# Mutating a nanobody against a RelE/ParE family toxin

A phenylalanine projects from a helix of the target, and a nanobody's side chains gather around its ring. The target is a type II toxin-antitoxin system toxin of the RelE/ParE family, from Alphaproteobacteria, possibly just one domain of it.

Target sequence: MGYRFSEQALNDADALYQSSLDQFGPRAAERYFAFMLNAAQFAADHPLASPERTGSSIPLRVRYFGAHLLVYQTVEGGIVIQRIFHQNQDWFDLL

Starting nanobody: EVQLVESGGGLVQAGGSLRLSCAASGFTVSENNMYWYRQAPGKEREWVAAINPEGETVYADSVKGRFTISRDNSKNTVYLQMNSLKPEDTAVYYCNVNVPTGRYINEDYWGQGTQVTVSS

Co-folded model of the target and the binder:
């Protein structure tokens, strides 16, 4: 099973990478980005292992990685990553 | 260079146990999702178990409760403990990793496999 990033999730990922680079340098940023990609792949392989968030027409699920989380939906053949948030954001209100 | 080398396979009677090892090099096991697959003669390769960097484990229904995936980060090695073996578990067992090798670029790596044969 595979994953895709929505256009908004790609922007979120770029912002995350830049923030990590600015705070911790290039080696740490690359490792954290790989950690995110591994979390996305694991969610794609086991989409029901993460809690479902209800209240929309499309069920959304959340998977945490480090200080961040992936918001995704299941689709035929895999998942789509819709957003990436820092856990300290009011991310529920931003959906 | 990424390499995966499986070992520990063999012939065992039904009800017995085996422990498979997957020695990894070229990447850090504790930073990647690690998988076991198996392929019986004439069948498609099927997923068996997974462990992620956080240590979360997931199993195929057919092996749940009998198989345990684990790792030893100091040896960069993944294990599959197989208990209560059945003839249906007879297969070549493969270790697998999908490694990020660039931004949004992943490569899939497989070991050569180790044969497990369970006799009745």
């Amino acid at each position: 099973m595979g994953y895709r990033f929505s256009e908004q999730a790609l922007n979120d990922a770029d912002a995350l990478y830049q923030s990590s680079l600015d705070q911790f340098g290039p080696r740490a940023a690359e490792r954290y980005f790989a950690f995110m990609l591994n979390a996305a792949q694991f969610a794609a392989d086991h989409p029901l292992a993460s809690p479902e968030r209800t209240g929309s027409s499309i069920p959304l699920r959340v998977r945490y990685f480090g200080a961040h989380l992936l918001v995704y939906q299941t689709v035929e053949g895999g998942i789509v990553i819709q957003r990436i948030f820092h856990q300290n954001q009011d991310w529920f209100d931003l959906l | 260079e990424v390499q995966l080398v499986e070992s520990g396979g063999g012939l065992v009677q039904a009800g017995g146990s085996l422990r498979l090892s997957c020695a990894a090099s070229g990447f850090t096991v504790s930073e990647n999702n690690m998988y076991w697959y198996r392929q019986a003669p004439g069948k498609e390769r099927e997923w068996v178990a997974a462990i992620n960097p956080e240590g979360e484990t997931v199993y195929a229904d057919s092996v749940k409760g009998r198989f345990t995936i684990s790792r030893d980060n100091s040896k960069n090695t993944v294990y599959l403990q197989m208990n209560s073996l059945k003839p249906e578990d007879t297969a070549v067992y493969y270790c697998n990793v999908n490694v990020p090798t660039g931004r949004y670029i992943n490569e899939d790596y497989w070991g050569q496999g180790t044969q497990v044969t369970v006799s009745s």

Every structure and outcome here comes from computer prediction, with nothing measured in an assay. Numbering runs sequentially along each chain, without an antibody scheme.

That phenylalanine is target F42, and the same helix carries F35, L37, N38, Q41 and D45. The binder's CDR1 and CDR2 loops lie around N38 and F42, while CDR3 reaches past L37. All mutations are in the binder, and each design is compared with the parent sequence, the best so far.

## P53L

What happens when leucine replaces P53 in CDR2? Predicted binding is reduced. The proline rests against target F35, whereas the mutant cannot be placed reliably. Leucine is also nonpolar, so proline's compact shape or its restraint on the loop may be what matters.

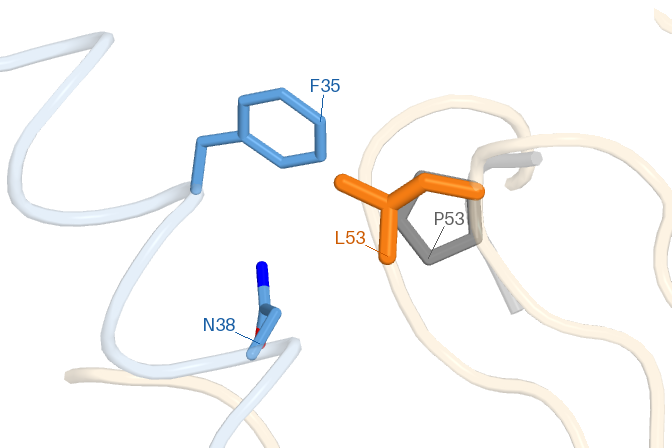
P53L near target F35 and N38, with the old side chain gray, the new one orange and target residues blue. In every panel, a dashed line is a polar contact in that particular model; the text counts only contacts that most of the models share.

## I51P, V58S, P100M and G102S

How do I51P and V58S in CDR2 combine with P100M and G102S in CDR3? They are predicted to diminish binding sharply, leaving no dependable pose. In the parent sequence, V58 packs against target F42 and H46, and P100 against A34, L37 and N38, while I51 and G102 only graze the target. Serine may cover F42 poorly, or the new proline may distort the backbone, but no single mutation can be blamed.

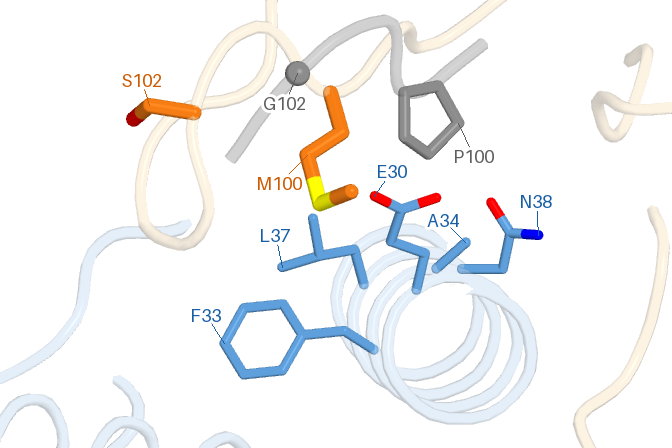
P100M and G102S beside target F33, A34, L37 and N38.

## E56L

What does E56L in CDR2 do? This design is far less likely to bind, by the model. E56 forms a salt bridge with target R63, which uncharged leucine cannot replace. The mutant has no trustworthy pose, suggesting that the charge pair helps position the nanobody.

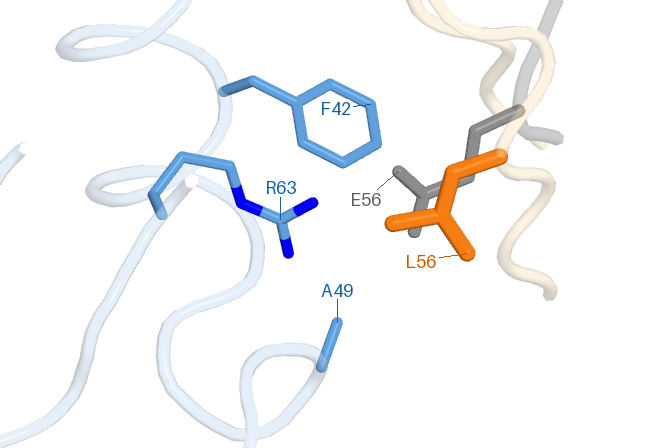
E56L with target F42, A49 and R63.

## R103I

How does isoleucine compare with R103 in CDR3? Predicted binding is greatly improved, and this design becomes the parent sequence.

The arginine hydrogen-bonds to target Y17, pairs with E30 and packs against Y17 and F33. Isoleucine keeps only the F33 contact. Binder Y104 moves from target L10 and F33 toward Y3 and R4 on a strand, and binder N33 gains a backbone hydrogen bond to target N38. A shorter, nonpolar side chain probably lets the loop settle better on this hydrophobic surface, even at the price of a salt bridge.

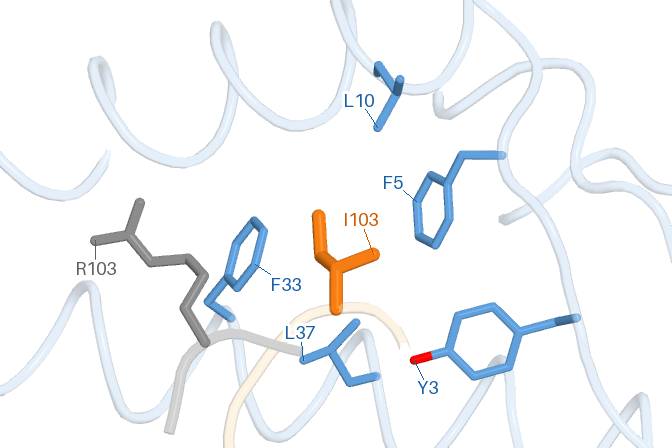
R103I, with the old binder laid onto the new pose, near target Y3, F5, L10, F33 and L37.

## P100I

What follows from P100I in CDR3? The model predicts a boost to binding, so the mutation carries forward. Isoleucine keeps proline's contacts with target L37 and N38 and also reaches Q41. The backbone of binder I103 now hydrogen-bonds to target Y3, although binder E31 loses its salt bridge to target R31. Wider packing and a tie to the strand plausibly outweigh that loss.

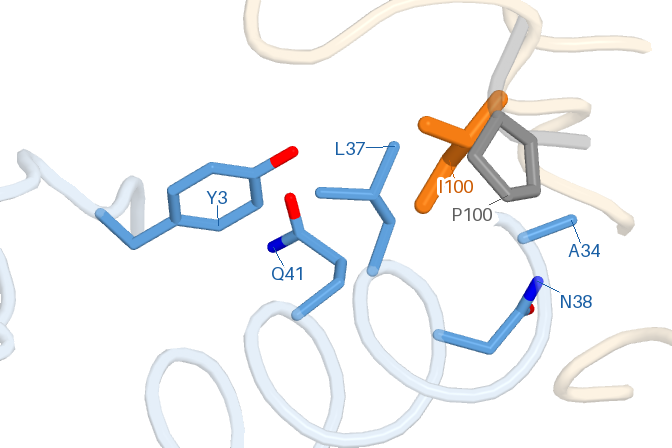
P100I among target Y3, L37, N38 and Q41.

## N98R

What is the effect of N98R in CDR3? Predicted binding is essentially unchanged, and the parent sequence stays. Asparagine only brushes target Q41, while the longer arginine packs against it. That extra contact evidently adds little by itself.

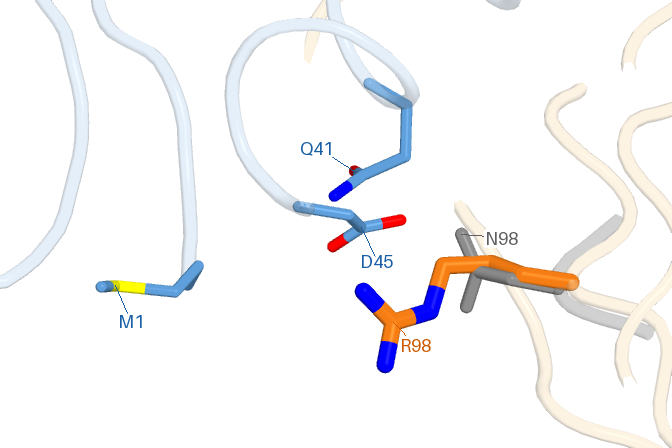
N98R near target Q41 and D45.

## E31R, Y35W, N98R and I100P

What if E31R and Y35W in CDR1 join N98R and the reversion I100P in CDR3? The design is more likely to bind, by the model, and becomes the parent sequence.

Binder Y35 hydrogen-bonds to target D45, whereas the larger W35 packs against Q41 and hydrogen-bonds to H46. Binder R98 takes over D45 with a salt bridge and adds a backbone hydrogen bond to Q41. Binder R31 packs against target R31, despite their like charges, and its backbone bonds to N38. The restored P100 covers target A34 and L37, and binder N33 gains hydrogen bonds to N38 and Q41.

Since N98R alone makes little difference, W35 may free D45 for the arginine, but the gain belongs to the whole set.

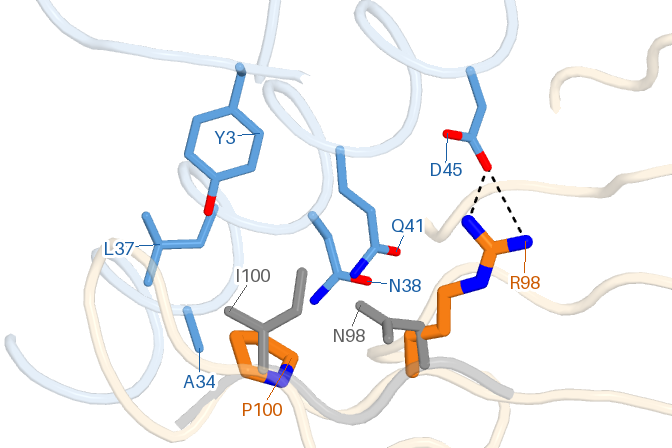
I100P and N98R with target A34, L37, Q41 and D45.

## P100H

How does histidine fare at CDR3 position 100? The predicted binding stays about level, and proline remains. Histidine leaves target A34, keeps L37, packs against Y3 and Q41, and hydrogen-bonds to Y3. Meanwhile binder N33, R98 and N106 lose their hydrogen bonds to Q41, so gains and losses appear to cancel.

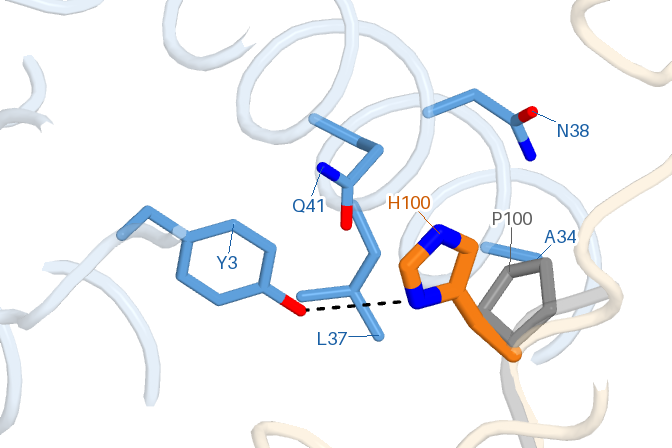
P100H near target Y3, A34, L37 and Q41.

## N106S

What comes of N106S in CDR3? The design is about as likely to bind as its parent, by the model, and is not adopted. Asparagine hydrogen-bonds to target Q41, while the shorter serine makes no lasting contact. That bond seems dispensable, perhaps because Q41 has other partners.

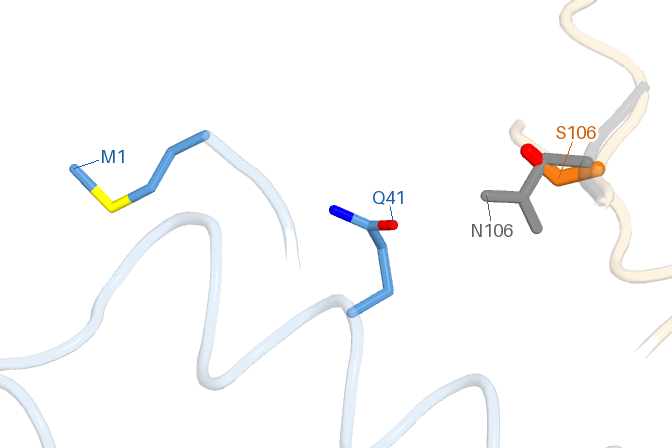
N106S near target M1 and Q41.

## D108E

What does lengthening D108 to glutamate do in CDR3? Predicted binding holds steady, so the parent sequence stands. Neither acid has a stable contact with the target, and the charge is conserved. Binder N106 loses its bond to target Q41, again without apparent cost.

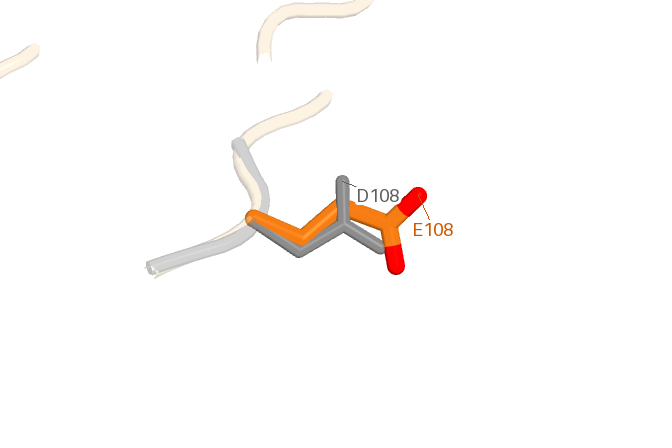
D108E, with no target residue close enough to draw.

## R31E, E54G, I103L and I105E

What results from R31E in CDR1, E54G in CDR2, and I103L and I105E in CDR3? Together they leave predicted binding about the same, and none is kept.

Binder E31 packs against target R31 and F35, removing the like-charge pairing without forming a salt bridge. Glycine gives up E54's packing on target F35 and its hydrogen bond to the G66 backbone. Leucine matches I103, packing against target F5 and bonding through its backbone to Y3. Position 105 has no steady contact either way. These positions look tolerant, though opposing effects could be hidden.

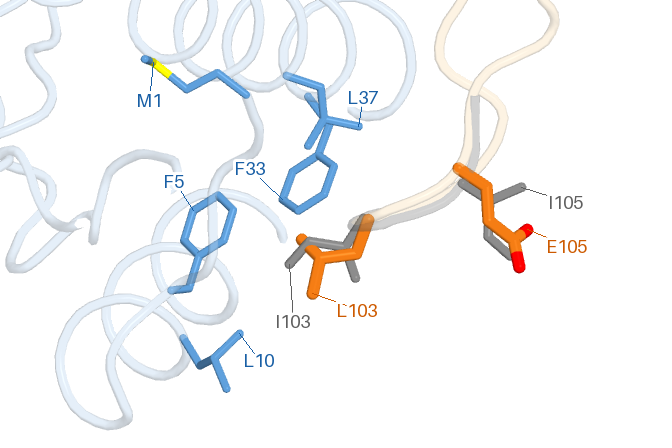
I103L and I105E near target F5, L10, F33 and L37.

## N32Q, N33Y, E54L and P100Y

How does the binder respond to N32Q and N33Y in CDR1, E54L in CDR2 and P100Y in CDR3? Predicted binding is greatly reduced, and no reliable pose emerges. In the parent sequence, N32 merely grazes target N38, E54 meets F35 and G66, and P100 covers A34 and L37. Binder N33 is closely engaged, hydrogen-bonding to target N38 and Q41 and packing against F42. A bulky tyrosine there is a plausible cause, but this design cannot isolate it.

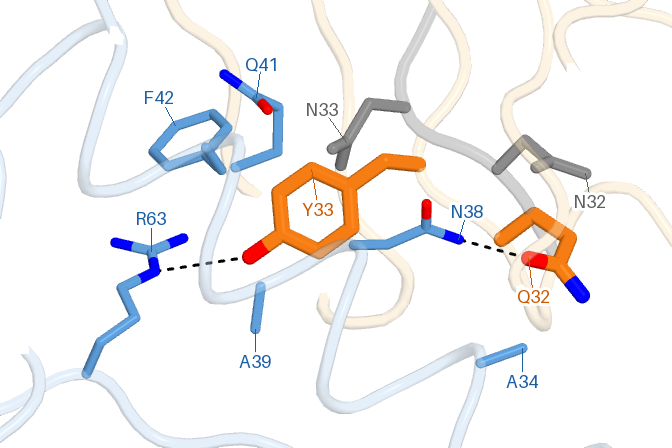
N33Y and N32Q beside target N38, Q41 and F42.

## I103K

What happens with lysine at CDR3 position 103? The mutation is predicted to diminish binding. Lysine forms a salt bridge with target D14 and packs against F33, but loses isoleucine's contact with F5 and its backbone bond to Y3. Binder N33 and R98 also lose hydrogen bonds to target Q41. As with arginine, reaching for an acid seems to draw the loop away from a better fit.

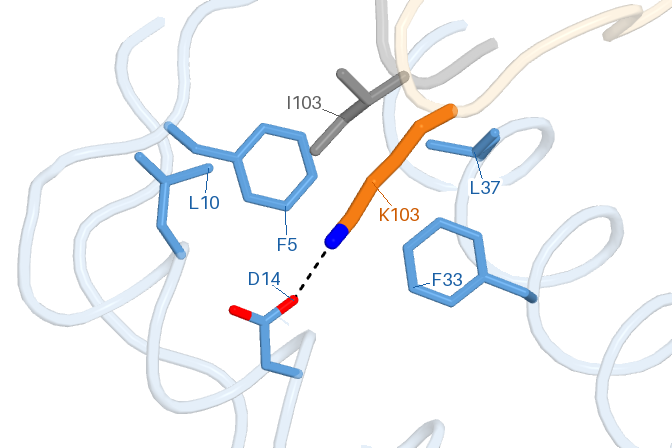
I103K with target F5, D14 and F33.

## Y104F

What does removing the hydroxyl of Y104 do in CDR3? The design is less likely to bind, by the model. Tyrosine lies against target Y3, R4 and F5 and hydrogen-bonds to the F5 backbone, while phenylalanine only skims L10. Contacts from binder N33, W35 and R98 to target Q41 also drop away. The hydroxyl probably holds the ring along the strand.

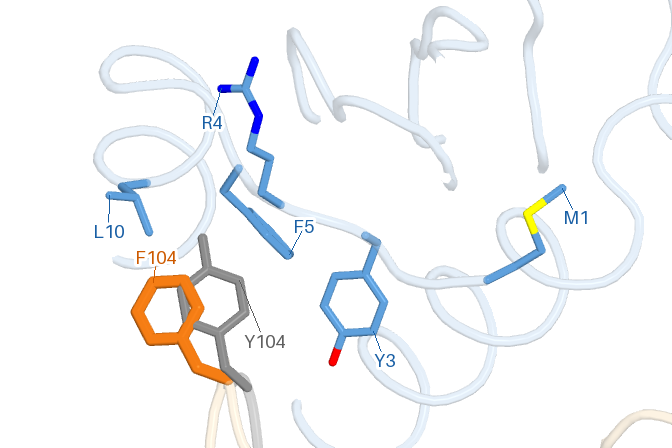
Y104F near target Y3, R4, F5 and L10.

## R98K

How does lysine compare with R98 in CDR3? Predicted binding is effectively unchanged, and arginine stays. Lysine keeps the salt bridge to target D45 and the packing against Q41, though the backbone bond to Q41 goes. Either long, positive side chain seems to serve.

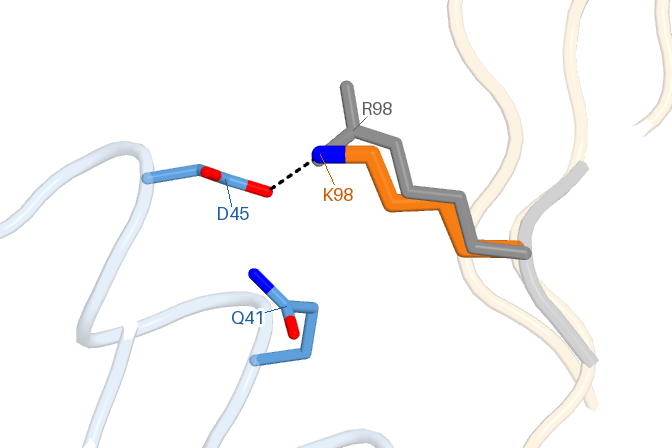
R98K with target Q41 and D45.

## N33F

What follows from N33F in CDR1? Predicted binding falls steeply. Phenylalanine packs against target F35, N38, A39 and F42 but makes none of asparagine's hydrogen bonds to N38 and Q41. The pose shifts, and binder R31 loses its contacts with target R31 and N38. This spot appears to need a small polar side chain, which also fits the result for the design containing N33Y.

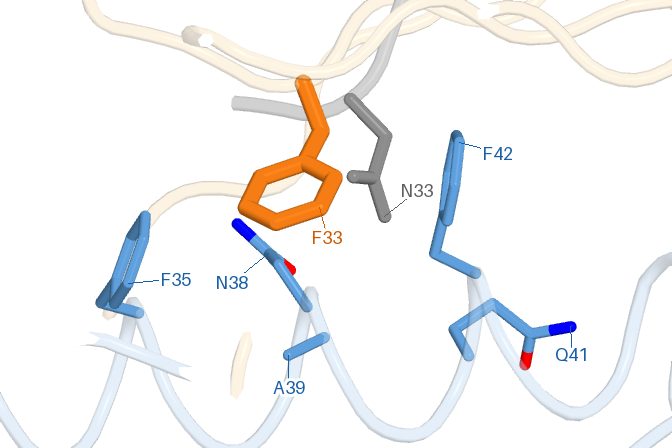
N33F among target F35, N38, A39, Q41 and F42.

## P53D

What does aspartate do at CDR2 position 53? The model predicts reduced binding. Aspartate still touches target F35, but binder N33 loses hydrogen bonds to target N38. A charge beside an aromatic ring may be unfavorable, yet leucine also fares worse, so proline's shape is the likelier common factor.

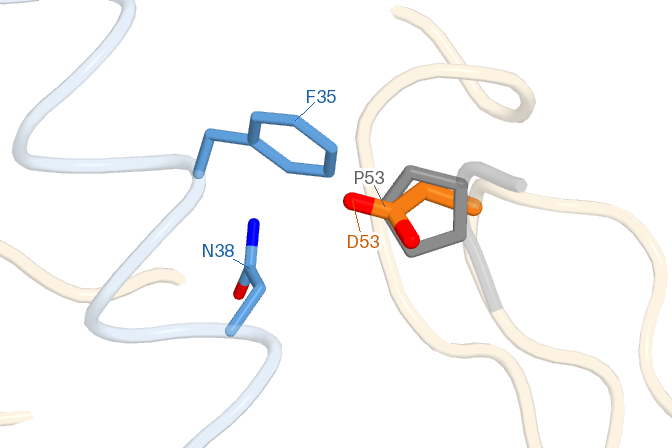
P53D near target F35 and N38.

## The final sequence and the target's preferences

The best design carries E31R, Y35W, N98R and R103I. Its predicted binding is greatly improved over the start, and its interface is modelled with confidence.

Final nanobody: EVQLVESGGGLVQAGGSLRLSCAASGFTVSRNNMWWYRQAPGKEREWVAAINPEGETVYADSVKGRFTISRDNSKNTVYLQMNSLKPEDTAVYYCNVRVPTGIYINEDYWGQGTQVTVSS

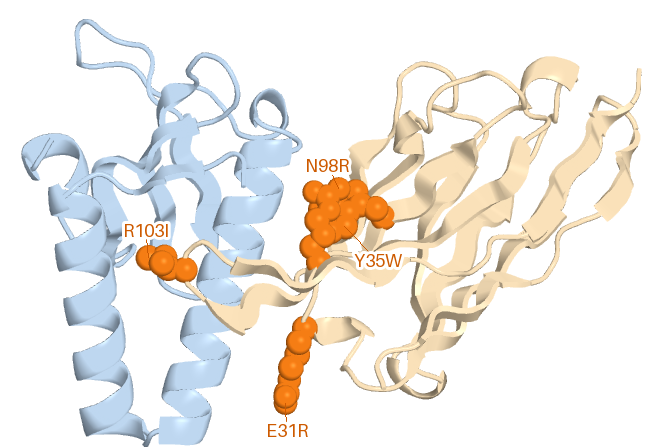
The final complex, with the target pale blue, the binder pale orange and side chains that differ from the start as orange spheres.

Along the target's helix, the predictions favor a small hydrogen-bonding residue, binder N33, facing N38 and Q41, and a proline at binder position 53 against F35. Binder A50, N52 and V58 surround target F42, though none is tested alone. Binder E56 supplies an acid for target R63. Arginine or lysine at binder position 98 pairs with target D45, alongside W35.

At the target's Y3–F5 strand, the predictions favor isoleucine, or possibly leucine, at binder position 103 and tyrosine with its hydroxyl at 104. Binder position 100 accepts proline, isoleucine or histidine over target L37, depending on context, and positions 106 and 108 tolerate conservative mutations.

The predictions argue against aromatic bulk at binder position 33, replacing P53, removing the charge at 56, and long positive side chains at 103, even when they find a salt bridge.